# Reshaping a minibinder against a histidine phosphotransferase

The target is a Sphingobacteriaceae histidine phosphotransferase, or possibly one domain of it: MREKDVTIDLSYLQDLASDNKDFMVEMIDVFLLQTPNYLAVLEEGVVSKNFKTIADASHKIKPTLTFMGVASAKETITEMESWARKEENYEGILNDFNSLKEVFKTIYVKLEEKKSEFLAND

The starting binder has 64 residues: QSQAKILIRILKEFLENDDDDAEDFVDFIEPLAERIIEKVDVDEEDVEEIKSLLKELKEKVNEQ

Predicted complex (target, then binder):
Amino acid sequence: MREKDVTIDLSYLQDLASDNKDFMVEMIDVFLLQTPNYLAVLEEGVVSKNFKTIADASHKIKPTLTFMGVASAKETITEMESWARKEENYEGILNDFNSLKEVFKTIYVKLEEKKSEFLAND
Amino acid sequence: QSQAKILIRILKEFLENDDDDAEDFVDFIEPLAERIIEKVDVDEEDVEEIKSLLKELKEKVNEQ
Repeated sequence: MREKDVTIDLSYLQDLASDNKDFMVEMIDVFLLQTPNYLAVLEEGVVSKNFKTIADASHKIKPTLTFMGVASAKETITEMESWARKEENYEGILNDFNSLKEVFKTIYVKLEEKKSEFLAND
Repeated sequence: QSQAKILIRILKEFLENDDDDAEDFVDFIEPLAERIIEKVDVDEEDVEEIKSLLKELKEKVNEQ
């Protein structure tokens, strides 16, 4: 998955917030604050080859991707969790993690842009 | 349409639904609720209702 091809679909977020832009900004802020911490824990798991840590951190990241509508990243993290629970395919996990790190840089930029749009249009 | 009122509606909707994603929802919504109840303009009544609804949702998830 390439970071240039990341699609963010905020329709789920918009439905939950009843199109209230301030509420949507709060939800985006939760993602921006929470997700880097989960990714740091995931990275620790990958570096130490600790399948349980990988699985648990992947599990925590998954709902945040659901709310932000990042289906491809959600597929990647779900695959990583599945392999980690089975304690298999560390090379696949490592490759997915390295790809996911780059994808998240793009996700953060796009969400900051959306947040600015919501704040400017109010 | 205050943020607290929106959150209360969302929590009630999740309590009414037997959605398999409820556990995933709680993990995200808990930090969101903390941000909202700490705002200076939120009524104490709404703070208490959010806390009560969140507790009820967490108990429901643990029973499943």

The site is mostly helical. Target Phe23, Met27, Val30 and Phe67 form a hydrophobic patch, bordered by acidic Asp22, Glu26 and Asp29 and by basic Lys60 and Lys62. The binder covers it with its first two helices.

Nothing here is measured: all structures and effects on binding are computed. Each round applies changes to the best binder so far, the incumbent.

## Round 1

Gln1Pro replaces a residue with no stable contact, and Gln3Ala shortens one resting on target Asp22 and Phe23. Predicted affinity is essentially unchanged, so neither is kept. The Pro1 backbone hydrogen-bonds to target Asn20 while Ala3 loses target Asp22, perhaps an even trade.

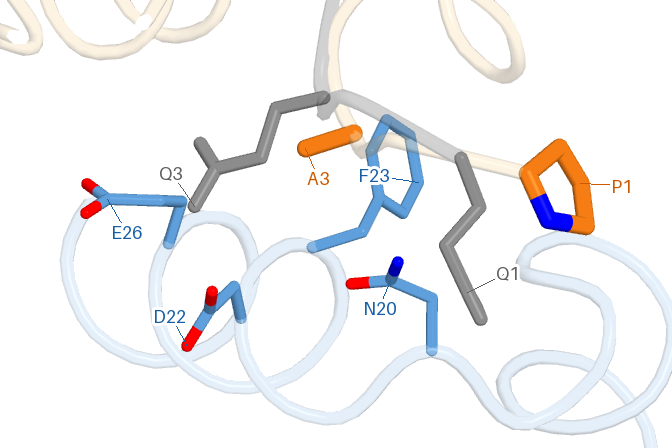
Gln3Ala and Gln1Pro (old side chains gray, new orange) beside target Asn20, Asp22, Phe23 and Glu26 (blue). Here and below, any dashes link polar atoms that lie close in one sampled model; the text follows the consensus of the predictions, so the two can differ.

## Round 2

Asp24Ala, Phe28Tyr, Arg35His and Ile36Lys alter second-helix residues touching, respectively, the target's Pro63, hydrophobic patch, Glu26 and Asp29, and Phe23. The variant comes out behind in the prediction. Tyr28 adds a hydrogen bond and Lys36 a salt bridge, but His35 loses the arginine's salt bridges, which may outweigh those gains.

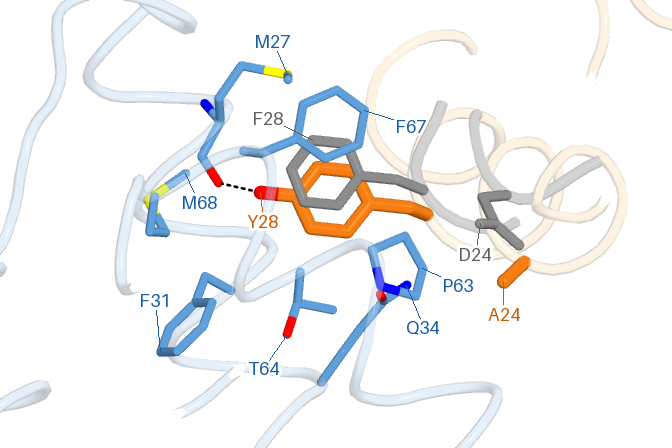
Phe28Tyr and Asp24Ala with target Met27, Phe31, Gln34, Pro63, Thr64, Phe67 and Met68.

## Round 3

Ile6Arg and Leu7Phe replace residues lying against target Phe23, joined by Gln1Ser at the free terminus and Asp24Leu over target Pro63. Predicted affinity is far lower. The binder cannot be placed reliably, so contacts offer no explanation.

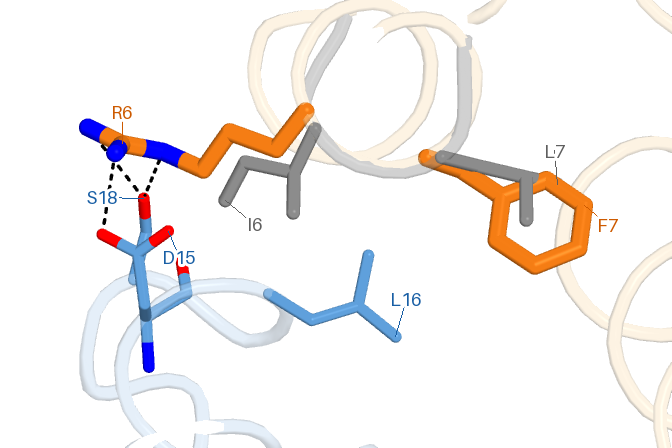
Ile6Arg and Leu7Phe, with the previous binder superimposed, near target Asp15, Leu16 and Ser18.

## Round 4

Phe28Met and Leu32Arg alter residues covering target Met27 and Val30. With them come Phe14Met, at the fringe near target Leu16, and Asp24Thr, over target Pro63. This design falls far behind in the prediction. Its placement is uncertain, though burying arginine in a hydrophobic patch is plausibly costly.

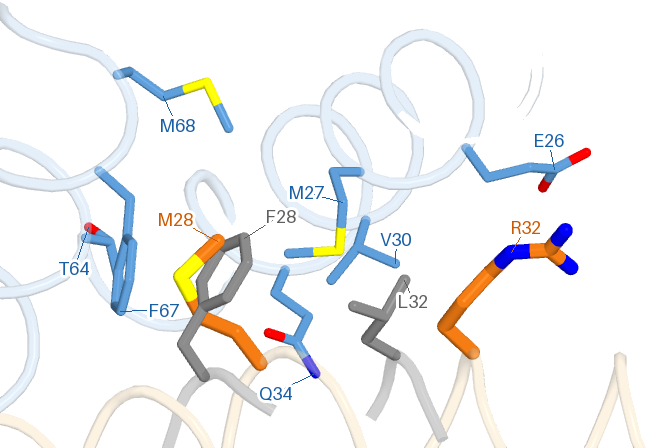
Phe28Met and Leu32Arg with target Glu26, Met27, Val30, Gln34, Thr64, Phe67 and Met68.

## Round 5

Gln3Asn and Ile6Lys change neighbors of target Phe23, Arg9Val replaces a hydrogen-bond donor to target Leu16 and Ser18, and Asp27Trp replaces the salt-bridge partner of target Lys60. Predicted affinity is lower. Val9 no longer reaches the target and Trp27 leans on target Pro63, so lost polar bonds may be responsible.

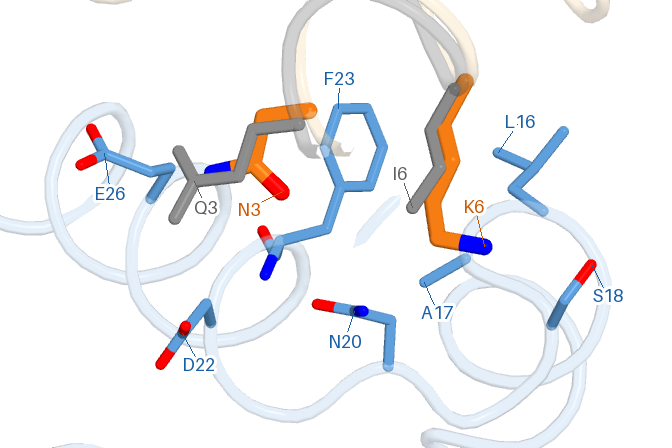
Ile6Lys and Gln3Asn with target Leu16, Ala17, Ser18, Asn20, Asp22, Phe23 and Glu26.

## Round 6

Gln3Met acts beside target Asp22 and Phe23, and Asp24Ala beside target Pro63. The pair comes out ahead in the prediction and is carried forward. Met3 keeps the same partners, Ala24 adds target Lys60, and binder Glu23 forms a salt bridge with that lysine. Less polar side chains probably suit the target's phenylalanine and proline rings, though neither change is tested alone.

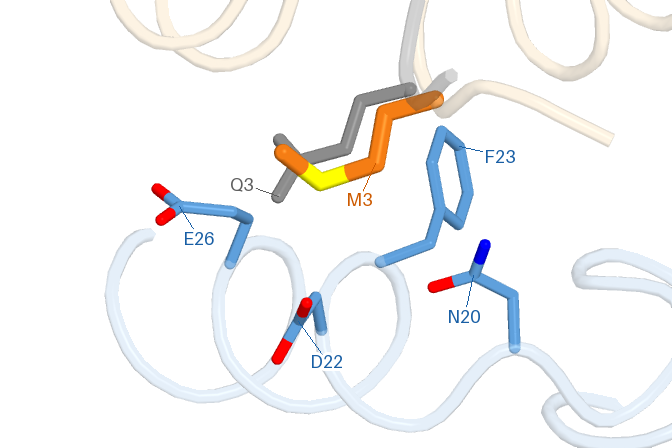
Gln3Met with target Asn20, Asp22, Phe23 and Glu26.

## Round 7

Asp27Glu lengthens the acid paired with target Lys60, and Ile29Phe enlarges a residue with no lasting contact. The prediction is about level, and the incumbent stays. Glu27 adds a hydrogen bond to target Tyr38 and Phe29 reaches target Phe67, but binder Glu23 loses its salt bridge, possibly offsetting them.

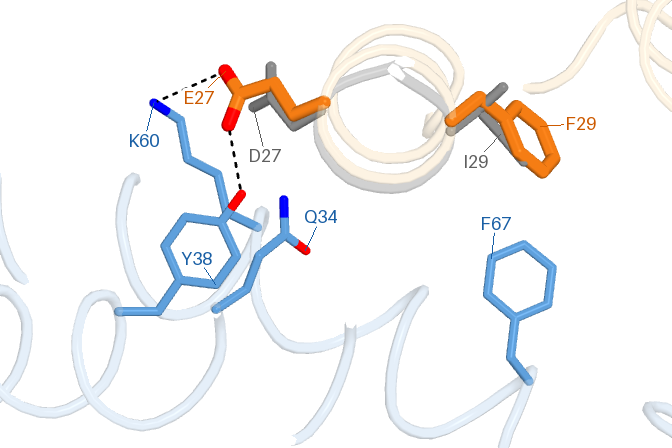
Asp27Glu and Ile29Phe with target Gln34, Tyr38, Lys60 and Phe67.

## Round 8

Asp21Tyr changes a loop residue grazing target His59 and Lys62, Phe25Lys removes a ring from target Phe67, and Leu32Val shortens a side chain on the hydrophobic patch. Predicted affinity is higher, and all three are kept.

Tyr21 lies against target His59, Lys62 and Pro63 and hydrogen-bonds to the lysine, while the backbone of binder Asp20 bonds to the histidine. Lys25 makes little contact, and Val32 keeps its hydrophobic partners but leaves target Glu26. The newly engaged loop is a likely contributor.

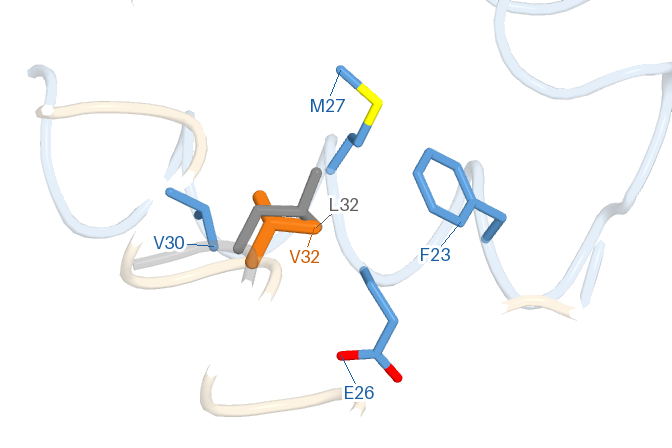
Leu32Val with target Phe23, Glu26, Met27 and Val30.

## Round 9

Leu7Tyr enlarges a residue skimming target Phe23, Tyr21Leu removes the ring on target His59, and Arg35Pro replaces the partner of target Glu26 and Asp29. The prediction puts this variant far behind. No dependable arrangement emerges, although proline may well disrupt the second helix.

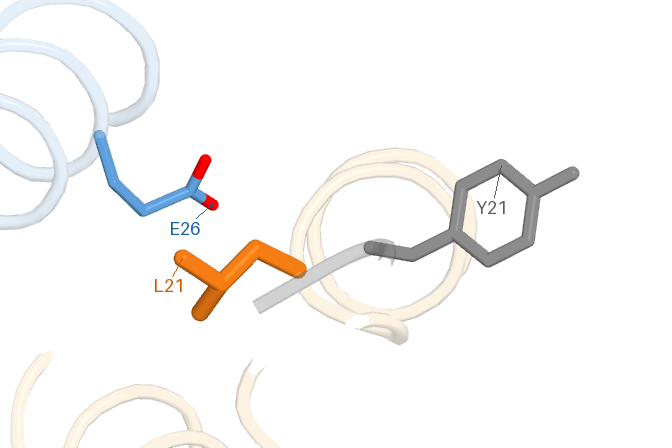
Tyr21Leu, with the previous binder superimposed and target Glu26 drawn.

## Round 10

Phe28Asn replaces the ring contacting target Met27, Val30, Phe31, Thr64 and Phe67, while Lys39Asn removes a charge paired with target Glu26. Predicted affinity is much lower. Asn28 retains only target Thr64 and Phe67, Asn39 disengages, and binder Tyr21 loosens. A poorly filled hydrophobic center probably accounts for part of the loss.

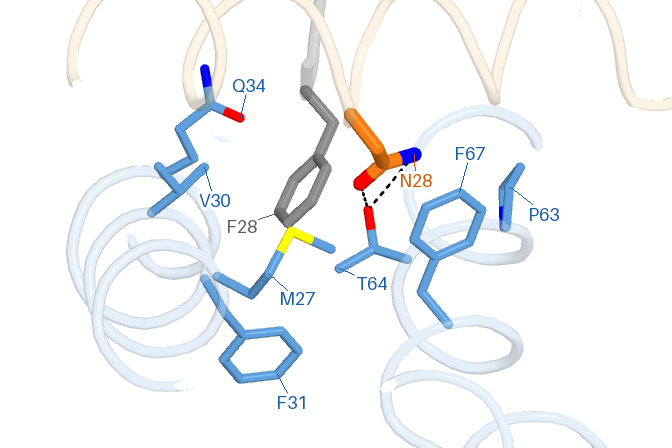
Phe28Asn with target Met27, Val30, Phe31, Gln34, Pro63, Thr64 and Phe67.

## Round 11

Arg9Ser shortens the residue bonded to target Leu16 and Ser18, and Tyr21Ser the one bonded to target Lys62. The result lands far behind in the prediction. Neither serine holds a contact, suggesting that reach matters at one or both positions.

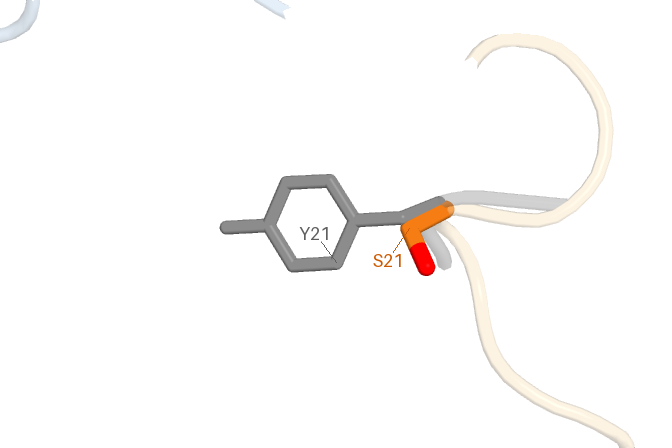
Tyr21Ser, with the previous binder superimposed on the new pose.

## Round 12

Ser2Phe sits at the margin near target Asn20, and Arg9Asp reverses the charge at target Ser18. Ala24Arg enlarges the residue on target Lys60 and Pro63, and Phe28Leu removes the ring from the hydrophobic patch. Predicted affinity is far lower. Arg24 gains hydrogen bonds to target Gln34 and Thr64, but Asp9 detaches and Leu28 keeps only target Val30 and Phe31. The new bonds apparently cannot compensate.

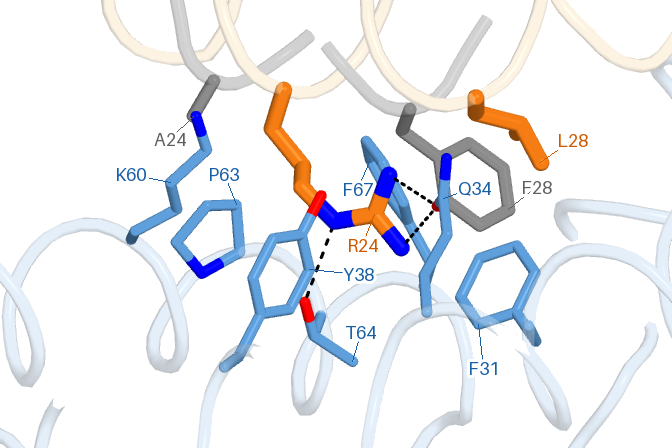
Phe28Leu and Ala24Arg with target Phe31, Gln34, Tyr38, Lys60, Pro63, Thr64 and Phe67.

## Round 13

Met3Asp and Ile10Leu alter residues on target Phe23, Glu13Phe one brushing target Leu16, and Tyr21Asp the ring against target His59, Lys62 and Pro63. Together they come out far behind in the prediction. Asp3 sits near target Asp22 and Glu26, where repulsion is likely. Leu10 loses target Leu16, Phe13 finds no partner, and Asp21 trades its packing for a salt bridge to target Lys62.

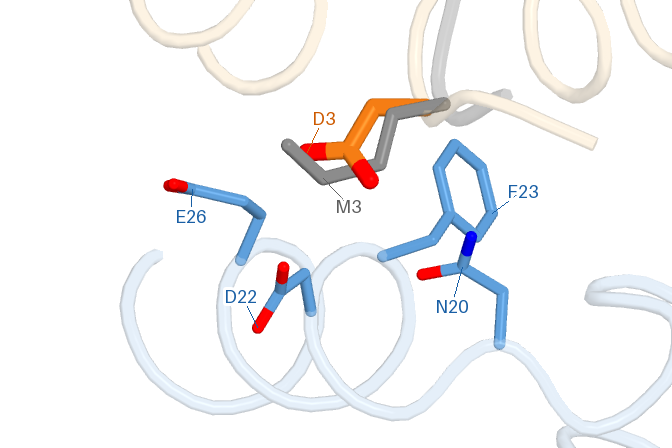
Met3Asp with target Asn20, Asp22, Phe23 and Glu26.

## Round 14

Ile10Leu reshapes the contact with target Leu16 and Phe23, Tyr21Leu that with target His59, Lys62 and Pro63, and Val32Phe that with the hydrophobic patch. Predicted affinity is much lower. Leu10 loses target Phe23, and Leu21 loses target Pro63 and the hydrogen bond. Phe32 adds target Glu26, but binder Phe28 and Pro31 shed contacts, possibly through crowding.

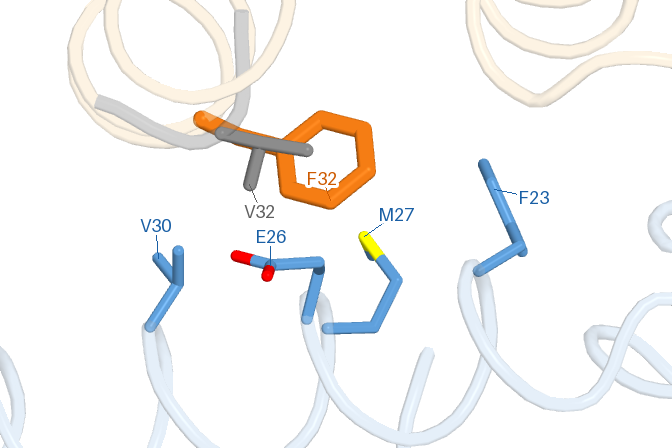
Val32Phe with target Phe23, Glu26, Met27 and Val30.

## Round 15

Gln1Pro and Ser2Thr alter the terminus, where the Gln1 backbone now bonds to target Asn20. Val26Leu and Lys58Arg change residues without target partners. This design comes out ahead in the prediction and becomes the incumbent. Pro1 keeps the bond and adds packing against target Ser18, while the others gain no contacts. Since Gln1Pro also appears in the neutral first round, the cause remains unclear.

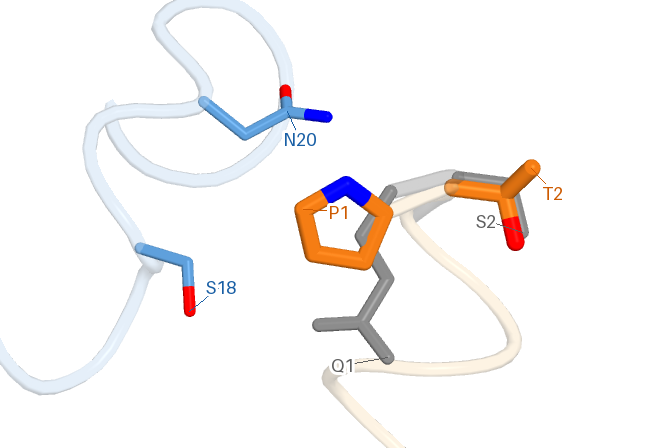
Gln1Pro and Ser2Thr with target Ser18 and Asn20.

## Round 16

Ile29Phe enlarges a residue just reaching target Met27, and Glu44Pro changes one off the interface in the third helix. Predicted affinity hardly moves, so neither is adopted. Phe29 settles against target Met27 and Phe67, again adding contact without evident benefit.

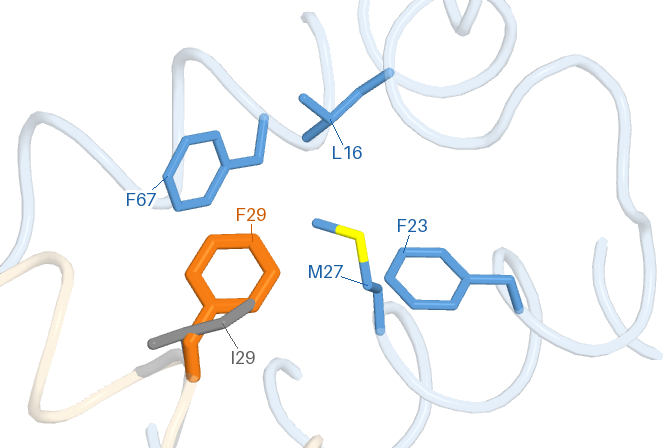
Ile29Phe with target Leu16, Phe23, Met27 and Phe67.

## Round 17

Thr2Tyr enlarges a residue grazing target Asn20, Tyr21Glu replaces the ring on target His59, Lys62 and Pro63, and Asp27Asn neutralizes the partner of target Lys60. Predicted affinity is far lower. Glu21 makes only glancing contact, Asn27 lacks the salt bridge, and binder Pro1 lets go. A weaker hold on the target's basic edge is a plausible cause.

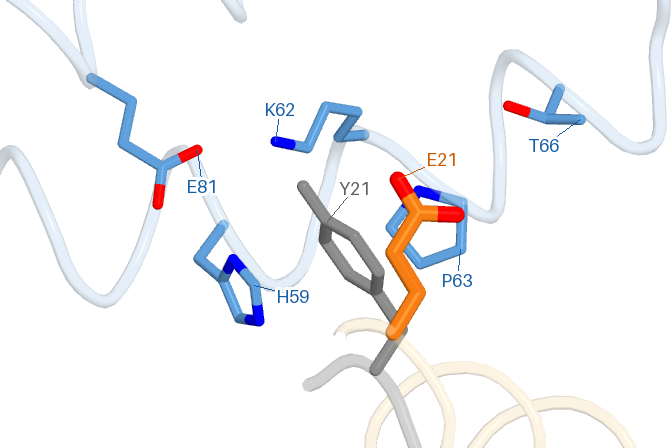
Tyr21Glu with target His59, Lys62, Pro63, Thr66 and Glu81.

## What the target wants

The best design, from round 15, is: PTMAKILIRILKEFLENDDDYAEAKLDFIEPVAERIIEKVDVDEEDVEEIKSLLKELREKVNEQ

It carries Gln1Pro, Ser2Thr, Gln3Met, Asp21Tyr, Asp24Ala, Phe25Lys, Val26Leu, Leu32Val and Lys58Arg. It comes out far ahead of the start in the prediction, with a confidently modelled interface.

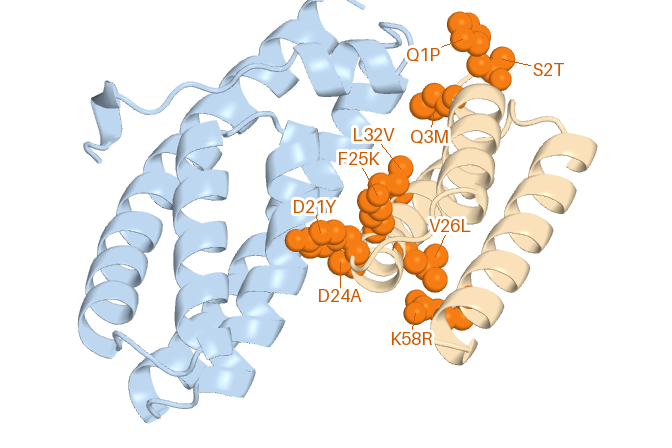
The final complex, with the target pale blue, the binder pale orange and changed side chains as orange spheres.

The predictions favor a hydrophobic center. Binder Phe28 spans the patch from target Met27 to Phe67, with a modest aliphatic residue at binder position 32, while binder Met3, Ile6, Ile10 and Ile36 surround target Phe23.

Around this center they favor complementary polar groups: binder Arg9 reaching target Ser18 and the Leu16 backbone, binder Arg35 and Lys39 facing the acidic edge, and an acid at binder position 27 facing target Lys60. Binder Tyr21 supplies both packing and a hydrogen bond at target Lys62, with the binder's small Ala24 nearby.

Designs fare worse in the predictions when they replace binder Arg9, Tyr21, Phe28 or Arg35, put an acid at position 3, or put charge or bulk at position 6 or 32. Because the changes always come in groups, each of these preferences is an inference.